# Nanobody design against a MIP18 family-like protein

The target is a MIP18 family-like domain-containing protein from the Patescibacteria group.

Target sequence: MAKINIKQIKEKLTEVLDPELNISIVDLGLIYETKQLKNYKISILMTLTSMGCPLISTIEQEIKNKLGELGIPENKIEVKLTFDPPWTMDMMSKRAKAMLGI

Starting nanobody, numbered sequentially along the chain: EVQLQASGGGLVQAGGSLRLSCAASGSNFKINIMAWYRQSPGKERELVAKSIPRWTVYADSVKGRFTISNDAAKNTVDLQMNSLKPEDTAVYYCNARVGGPNTPFEDSRDVWGQGTQVTVSS

Structure prediction before any mutation:
């Protein structure tokens, strides 16, 4: 079992790309919280740019794949979806805004 | 190699509607983002509407009146403009961020269409 380091997890999440834009979900501002729960479980609270997005399962699986590269088993990873607060473009990094021209 | 052709401009009375259309043509390309910008005399070109997968961006001045829509199969983007005001008078330009079918977004390039004049009379 890999040592759990929140900084390493957050850095690894930057490698998870939106499947249509190929822009990091972290740069898009989709990750609201990353924290460790009991029994070495990792909880990731995230949002989407719209409530009806069909890509959540694809993104969740890529999160699990990337954290698996750190040795974290999928059954220790919980990805929660929320729209509270609703996502806004101001949540994007300067890099993502520049790439999108906004 | 990718070309954008805008159409649908014209003269309309305030309160009226127009529909702009932009078609992309060329070979071996993927459109990542399509957008409409406008430029009024003496002003900087400004974003009107941008269609990004899963969401749209509108200038505050056009929210609720303009609707951007795209047809990925036809490589077109339309701008439906309702409740037009004299301050909407501008040259409207379509823009696309274009790349190869499997290239990273960072390798995308902007392509601009020729402008189409929209004039809204009071």

Every structure and outcome here is a computed prediction, with no experiment to confirm it.

## The binder's CDR loops

Step 1 makes K50->Q and R54->L in the binder's CDR2 and E106->I in CDR3, and predicted binding is weaker than for the starting design. Each mutation removes a charge, but neither design is placed reliably on the target, so no lost contact can be identified.

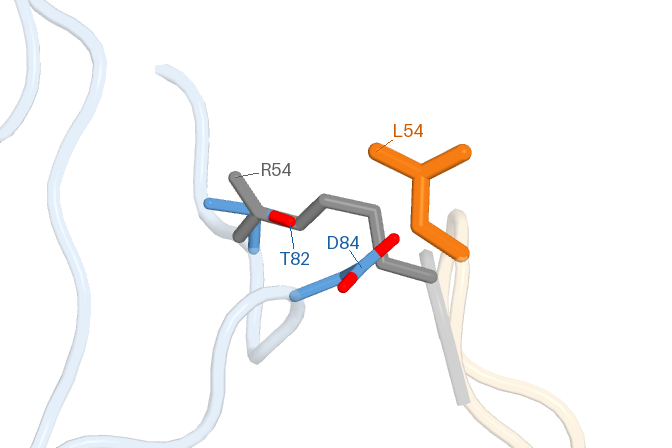
R54->L near target T82 and D84, with the old binder laid onto the new pose (old side chain gray, new one orange, target residues blue). Throughout, dashed lines are the polar contacts of just the one model drawn; the description keeps to bonds found in a majority of the models.

Step 2 pairs I52->V in CDR2 with F105->P in CDR3 and ranks about level with the start, which remains the running best. Valine shortens an aliphatic side chain, while proline removes a ring and a backbone NH. The binding mode stays uncertain.

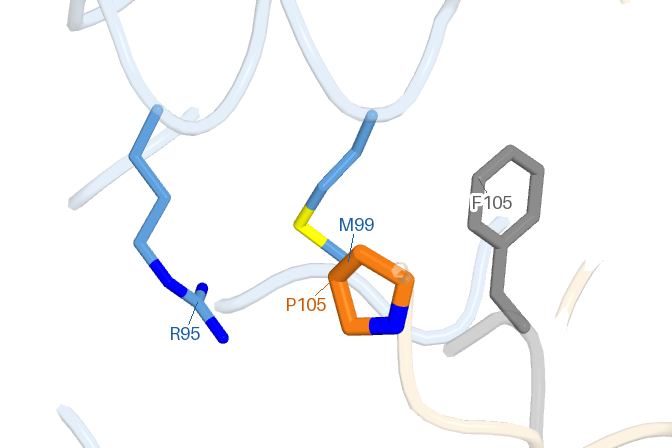
F105->P near target R95 and M99, with the old binder laid onto the new pose.

Step 3, R54->S in CDR2 with R97->Q in CDR3, is disfavored by the calculation. Both arginines become neutral polar residues, and without a dependable pose, contacts cannot explain the decline.

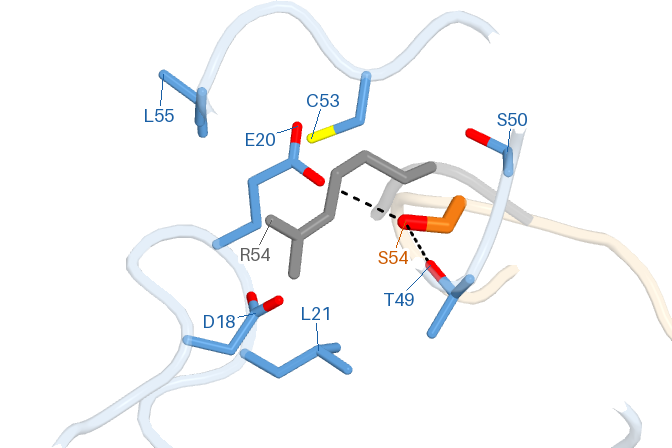
R54->S with target D18, E20, L21, T49, S50, C53 and L55.

Step 4 introduces W55->F and V57->N in CDR2, leaving predicted binding about the same. A smaller aromatic side chain and a more polar neighbor do not settle the nanobody on the target, and neither is kept.

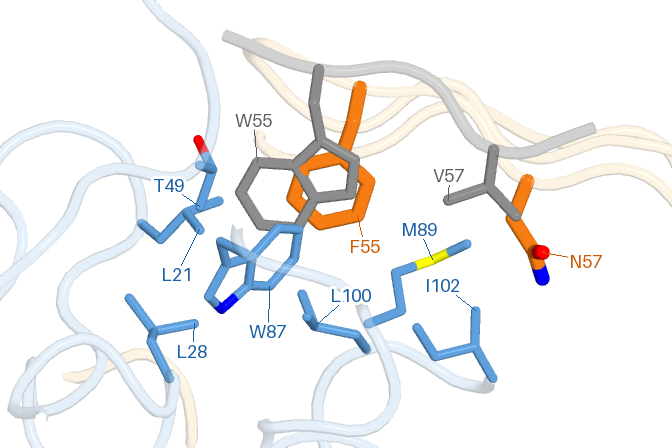
W55->F and V57->N with target L21, L28, T49, W87, M89, L100 and I102.

Step 5 combines I33->L in CDR1 with R97->L in CDR3, and the ranking hardly moves. One mutation shifts a side-chain branch and the other trades charge for hydrocarbon. The placement is still unresolved, and the start stays the running best.

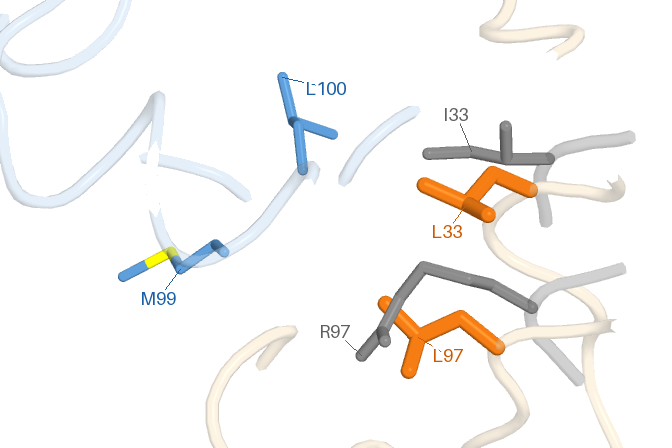
I33->L and R97->L with target M99 and L100.

Step 6 changes each loop, with K30->Y, P53->K and E106->V, and ranks worse. CDR1 and CDR3 each lose a charge, while CDR2 swaps a rigid proline for a flexible cation. The models are too uncertain to show which change matters.

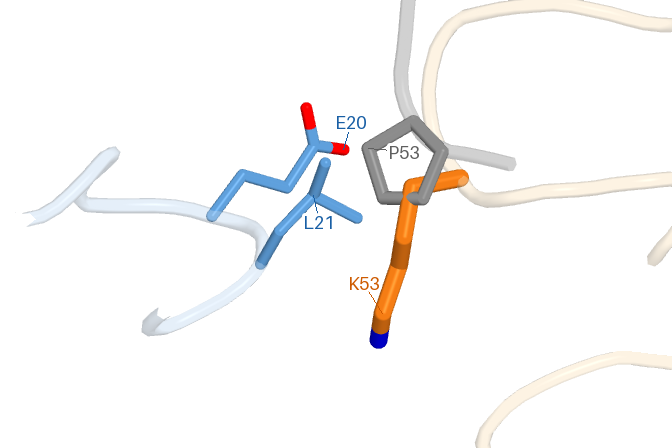
P53->K beside target E20 and L21.

Step 7 makes V57->A in CDR2 plus R97->Y and P104->F in CDR3, and predicted binding weakens. Trimming CDR2 and adding aromatic rings to CDR3 yields no trustworthy interface from which to read a cause.

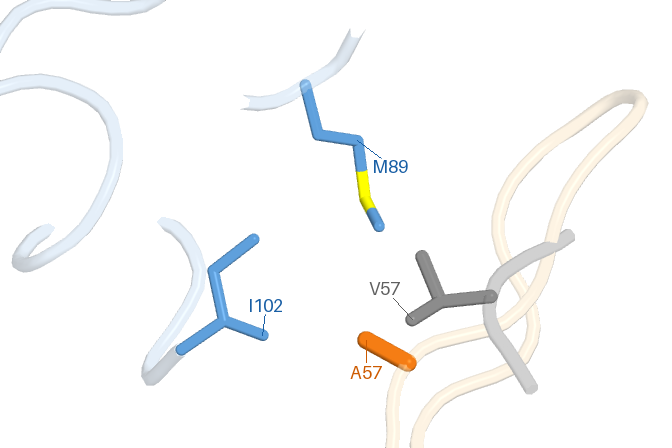
V57->A with target M89 and I102.

Step 8 makes I52->L in CDR2 and T103->I in CDR3, and predicted binding is stronger, so this becomes the running best. The nanobody now has a well-defined placement. Binder L52 rests against target L100, a good match of nonpolar side chains, and binder I103 forms a backbone hydrogen bond with target N22. Since that bond does not need the isoleucine side chain, any benefit at 103 may come through loop shape. Neither mutation can be credited alone.

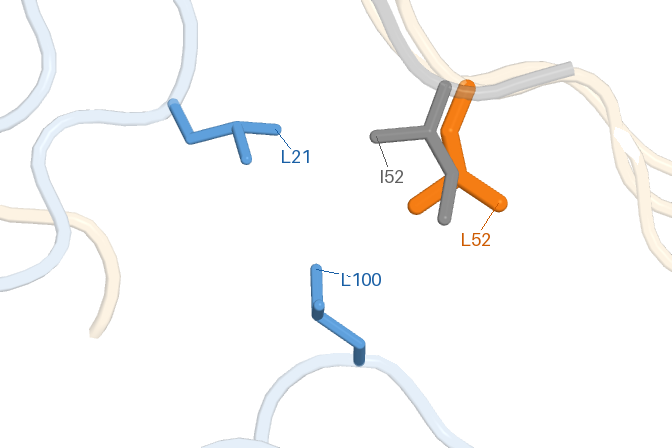
I52->L with target L21 and L100.

## Around target E20, L21, N22 and L100

Step 9 applies I33->F, N102->R and F105->I to the new running best and ranks worse. Beforehand, binder I33 lies against target L21, and binder N102 only grazes target N22. Binder F105 pairs its backbone with that of target N22 and sets its ring among target I23, M99 and L100. The variant has no reliable placement. Isoleucine may fill that hydrophobic patch less well, though added bulk at 33 or 102 could also be responsible.

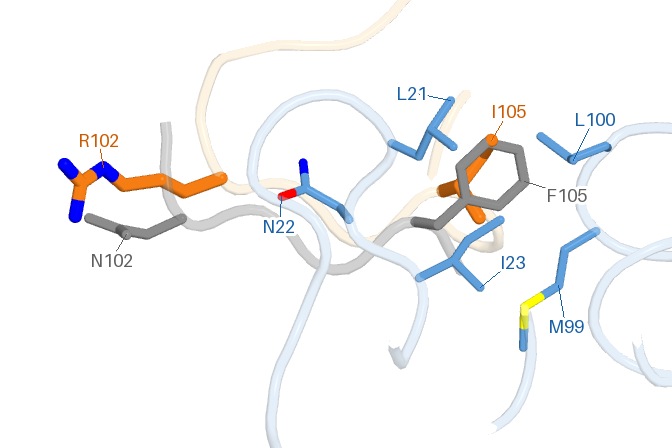
F105->I and N102->R with target L21, N22, I23, M99 and L100.

Step 10 puts K50->Q, L52->N and W55->D into CDR2, and predicted binding is far weaker. In the running best, binder K50 hydrogen-bonds to the backbone of target L100, the residue that binder L52 also touches. Binder W55 nestles among target L21, T49, W87, M89, M92 and L100. After mutation the pose becomes uncertain. Burying an amide and a carboxylate against this largely nonpolar surface is probably costly, and glutamine may not preserve the lysine's bond.

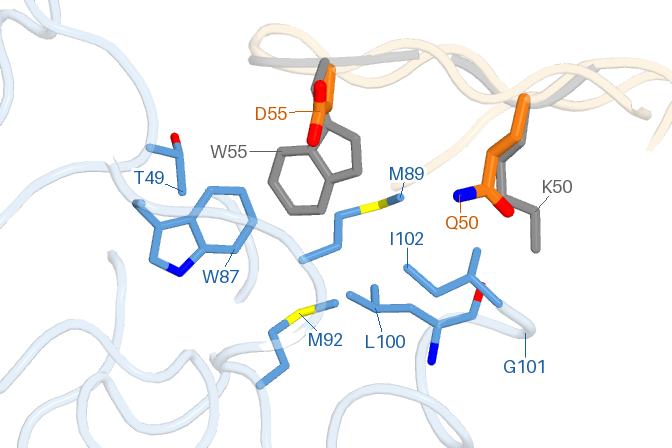
W55->D and K50->Q, with the variant laid onto the earlier design's pose, near target T49, W87, M89, M92, L100, G101 and I102.

Step 11, with P53->R, W55->F and P104->I, is heavily disfavored. Binder P53 normally sits against target E20 and L21, while binder P104 just brushes target N22, and the variant loses this defined arrangement. Arginine may be too large for position 53 despite the nearby acid, and phenylalanine may cover too little of the tryptophan's site. The unchanged ranking with W55->F in step 4 says little here, because that design had no settled interface to lose.

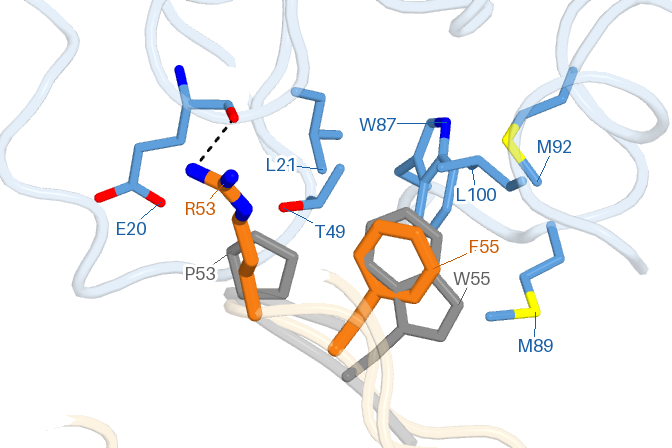
W55->F and P53->R with target E20, L21, T49, W87, M89, M92 and L100.

Step 12 tests P53->L alone, and it ranks worse. The proline's contact with target E20 and L21 gives way to an uncertain placement. With these neighboring residues, the proline's backbone restraint may help hold CDR2 in shape.

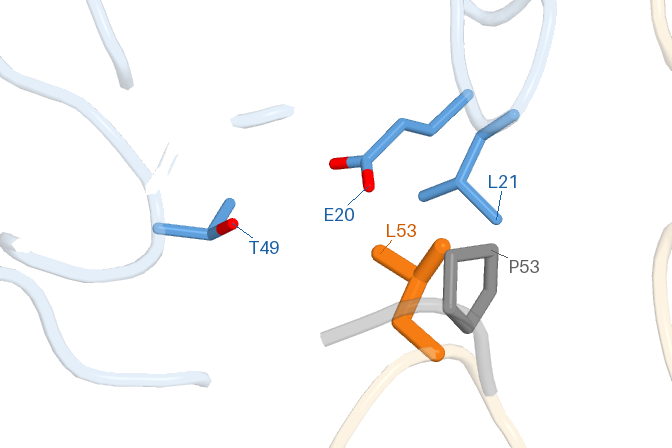
P53->L with target E20, L21 and T49.

Step 13 joins N32->S in CDR1 to N102->K in CDR3, giving weaker predicted binding. Binder N32 donates a hydrogen bond to the backbone of target E20, whereas binder N102 is only marginally in contact with target N22. The variant is not docked convincingly. Serine may be too short to keep the bond, but a positive residue at 102 also features in step 9, so either mutation could be the cause.

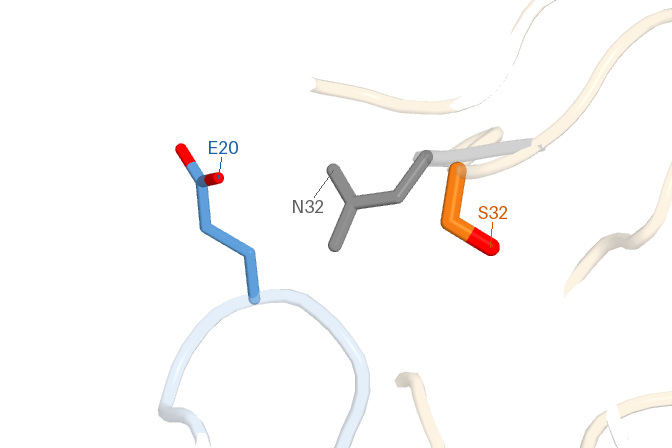
N32->S beside target E20.

Step 14 makes L52->I, P53->L and P104->R, and the calculation favors the set, which becomes the running best. Binder I52, a return to the starting residue, keeps the contact with target L100 and adds target I102. Binder L53 lies against target E20 and L21 as proline did. At 104, a glancing touch on target N22 gives way to an arginine resting on target L17.

Nearby, binder R54 gains a hydrogen bond to target S50 but loses its salt bridge to target D18 and its contact with target C53, and binder W55 leaves target L100. Since P53->L alone is disfavored, its companions appear either to outweigh its cost or to help accommodate it.

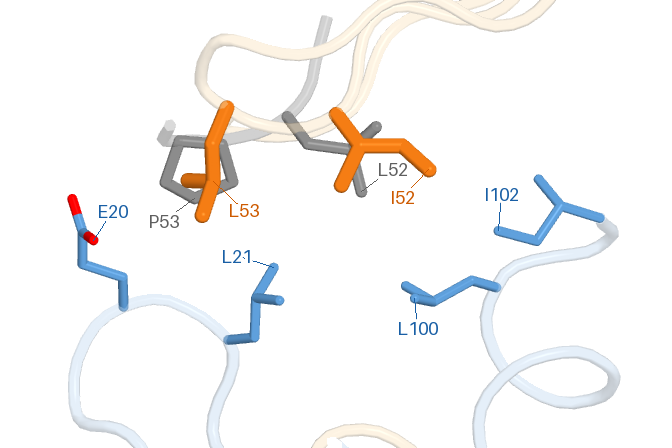
P53->L and L52->I with target E20, L21, L100 and I102.

Step 15 introduces K50->M and L53->H in CDR2 and ranks far worse. No dependable pose remains. Methionine cannot donate the lysine's hydrogen bond to the backbone of target L100, and histidine brings a polar ring to where leucine meets target E20 and L21. Either could account for the drop.

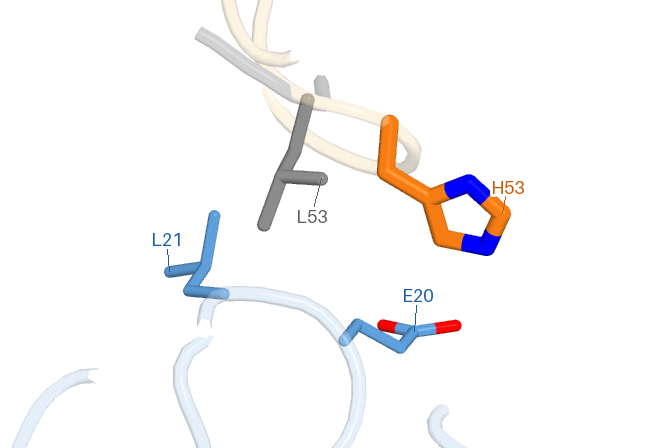
L53->H beside target E20 and L21.

Step 16 makes R54->K and I103->V, and predicted binding is essentially unchanged, so the running best stands. Binder R54 forms a salt bridge with target E20 and hydrogen-bonds to target T49 and S50, whereas lysine merely skims S50. Binder V103 retains the backbone bond with target N22. The arginine's polar contacts may be worth little once competition with water is counted, unless valine offsets their loss.

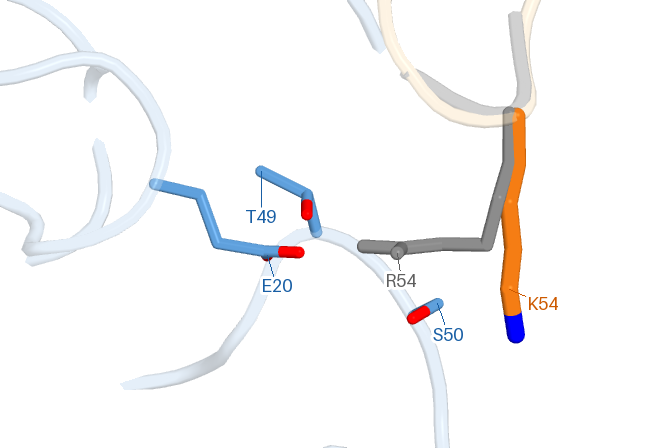
R54->K with target E20, T49 and S50.

## CDR1 and the target loop from P19 to N22

Step 17 is the single mutation N32->F, which strengthens predicted binding and is carried forward. The asparagine's hydrogen bond to the backbone of target E20 is replaced by a ring lying on target L21 and N22. Binder K30 gains hydrogen bonds to target N22 and the backbone of target P19, and binder I33 shifts from target L21 to L100. Meanwhile binder I52 loses touch with target I102, and binder R54 loses its bond to target S50. Covering the target loop with a broad nonpolar face, together with the repositioning of CDR1, seems to outweigh these losses.

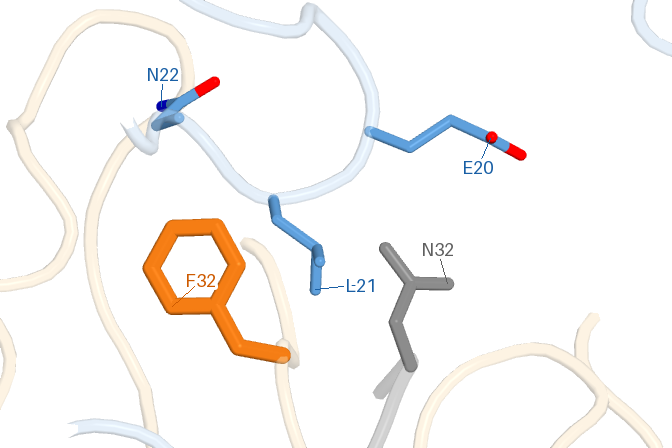
N32->F with target E20, L21 and N22.

## The target's C-terminal segment

Step 18 combines V57->M in CDR2 with D107->Y in CDR3 and ranks better, so both enter the running best. Valine scarcely reaches target I102, while the longer, flexible methionine settles against it. Binder position 107 has no persistent contact with the target before or after. The added hydrophobic contact is the most visible explanation, though an indirect effect of Y107 on charge or loop shape remains possible.

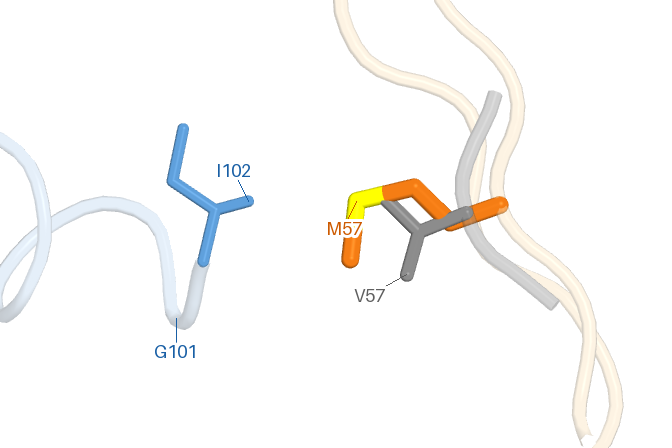
V57->M with target G101 and I102.

Step 19 tries F105->Y in CDR3, which ranks about the same and is not kept. Tyrosine preserves the backbone pairing with target N22 and the ring's contacts with target I23, M99 and L100. It adds a hydrogen bond to the backbone of target M99, and binder K30 gains one to the backbone of target E20. These bonds may only repay the cost of taking polar groups out of water.

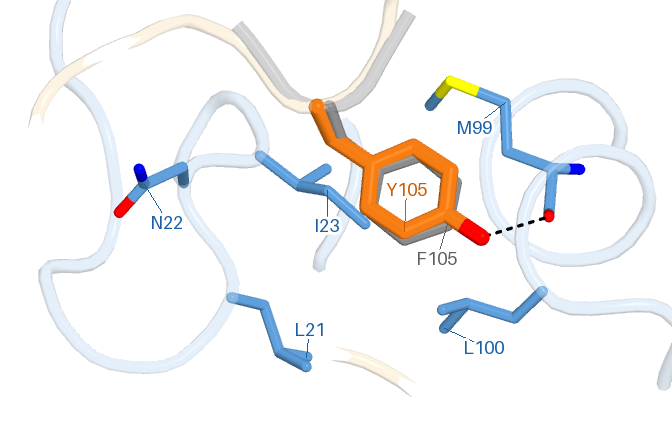
F105->Y with target L21, N22, I23, M99 and L100.

## The whole interface

The best design overall comes from step 18. It differs from the start by N32->F, P53->L, V57->M, T103->I, P104->R and D107->Y, ranks far better, and has a confidently predicted interface.

Final sequence: EVQLQASGGGLVQAGGSLRLSCAASGSNFKIFIMAWYRQSPGKERELVAKSILRWTMYADSVKGRFTISNDAAKNTVDLQMNSLKPEDTAVYYCNARVGGPNIRFEYSRDVWGQGTQVTVSS

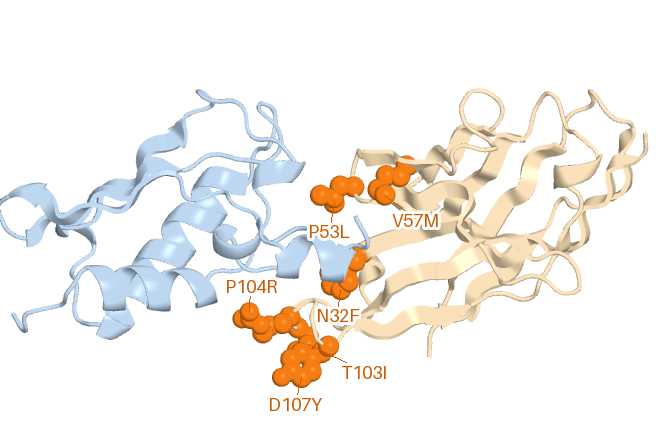
The final complex, with the target pale blue, the binder pale orange and side chains that differ from the start as orange spheres.

The predictions favor a binder that covers the target's E20–I23 loop and C-terminal segment with nonpolar side chains. Phenylalanine at binder 32, over target L21 and N22, is the only gain isolated by a single mutation. Aliphatic residues at binder 33 and 52 meet target L100, and methionine at 57 reaches target I102. Tryptophan at binder 55 lies on target T49, W87 and M89, while either phenylalanine or tyrosine at binder 105 suits target I23, M99 and L100.

Polar contacts frame these patches in the model. Binder K50 bonds to the backbone of target L100 and G101, and binder K30 to target P19 and N22. CDR3 holds target N22 through backbone hydrogen bonds at 101, 103 and 105. Binder R54 and E106 form salt bridges with target E20 and R95 respectively, although the first appears dispensable in step 16. Binder R104 touches target L17 but sits close to the like charge of target R95.

The calculation disfavors designs that replace binder K50, put polar residues at 52 and 55, place lysine, arginine or histidine at 53, or add positive charge at 102. All of these come from combined mutations, so individual blame is uncertain. Leucine at 53 depends on context: it is disfavored alone and favored when it arrives with I52 and R104. Overall, the predictions favor extending well-fitted hydrophobic contact while keeping the bonds to target N22 and the C-terminal backbone.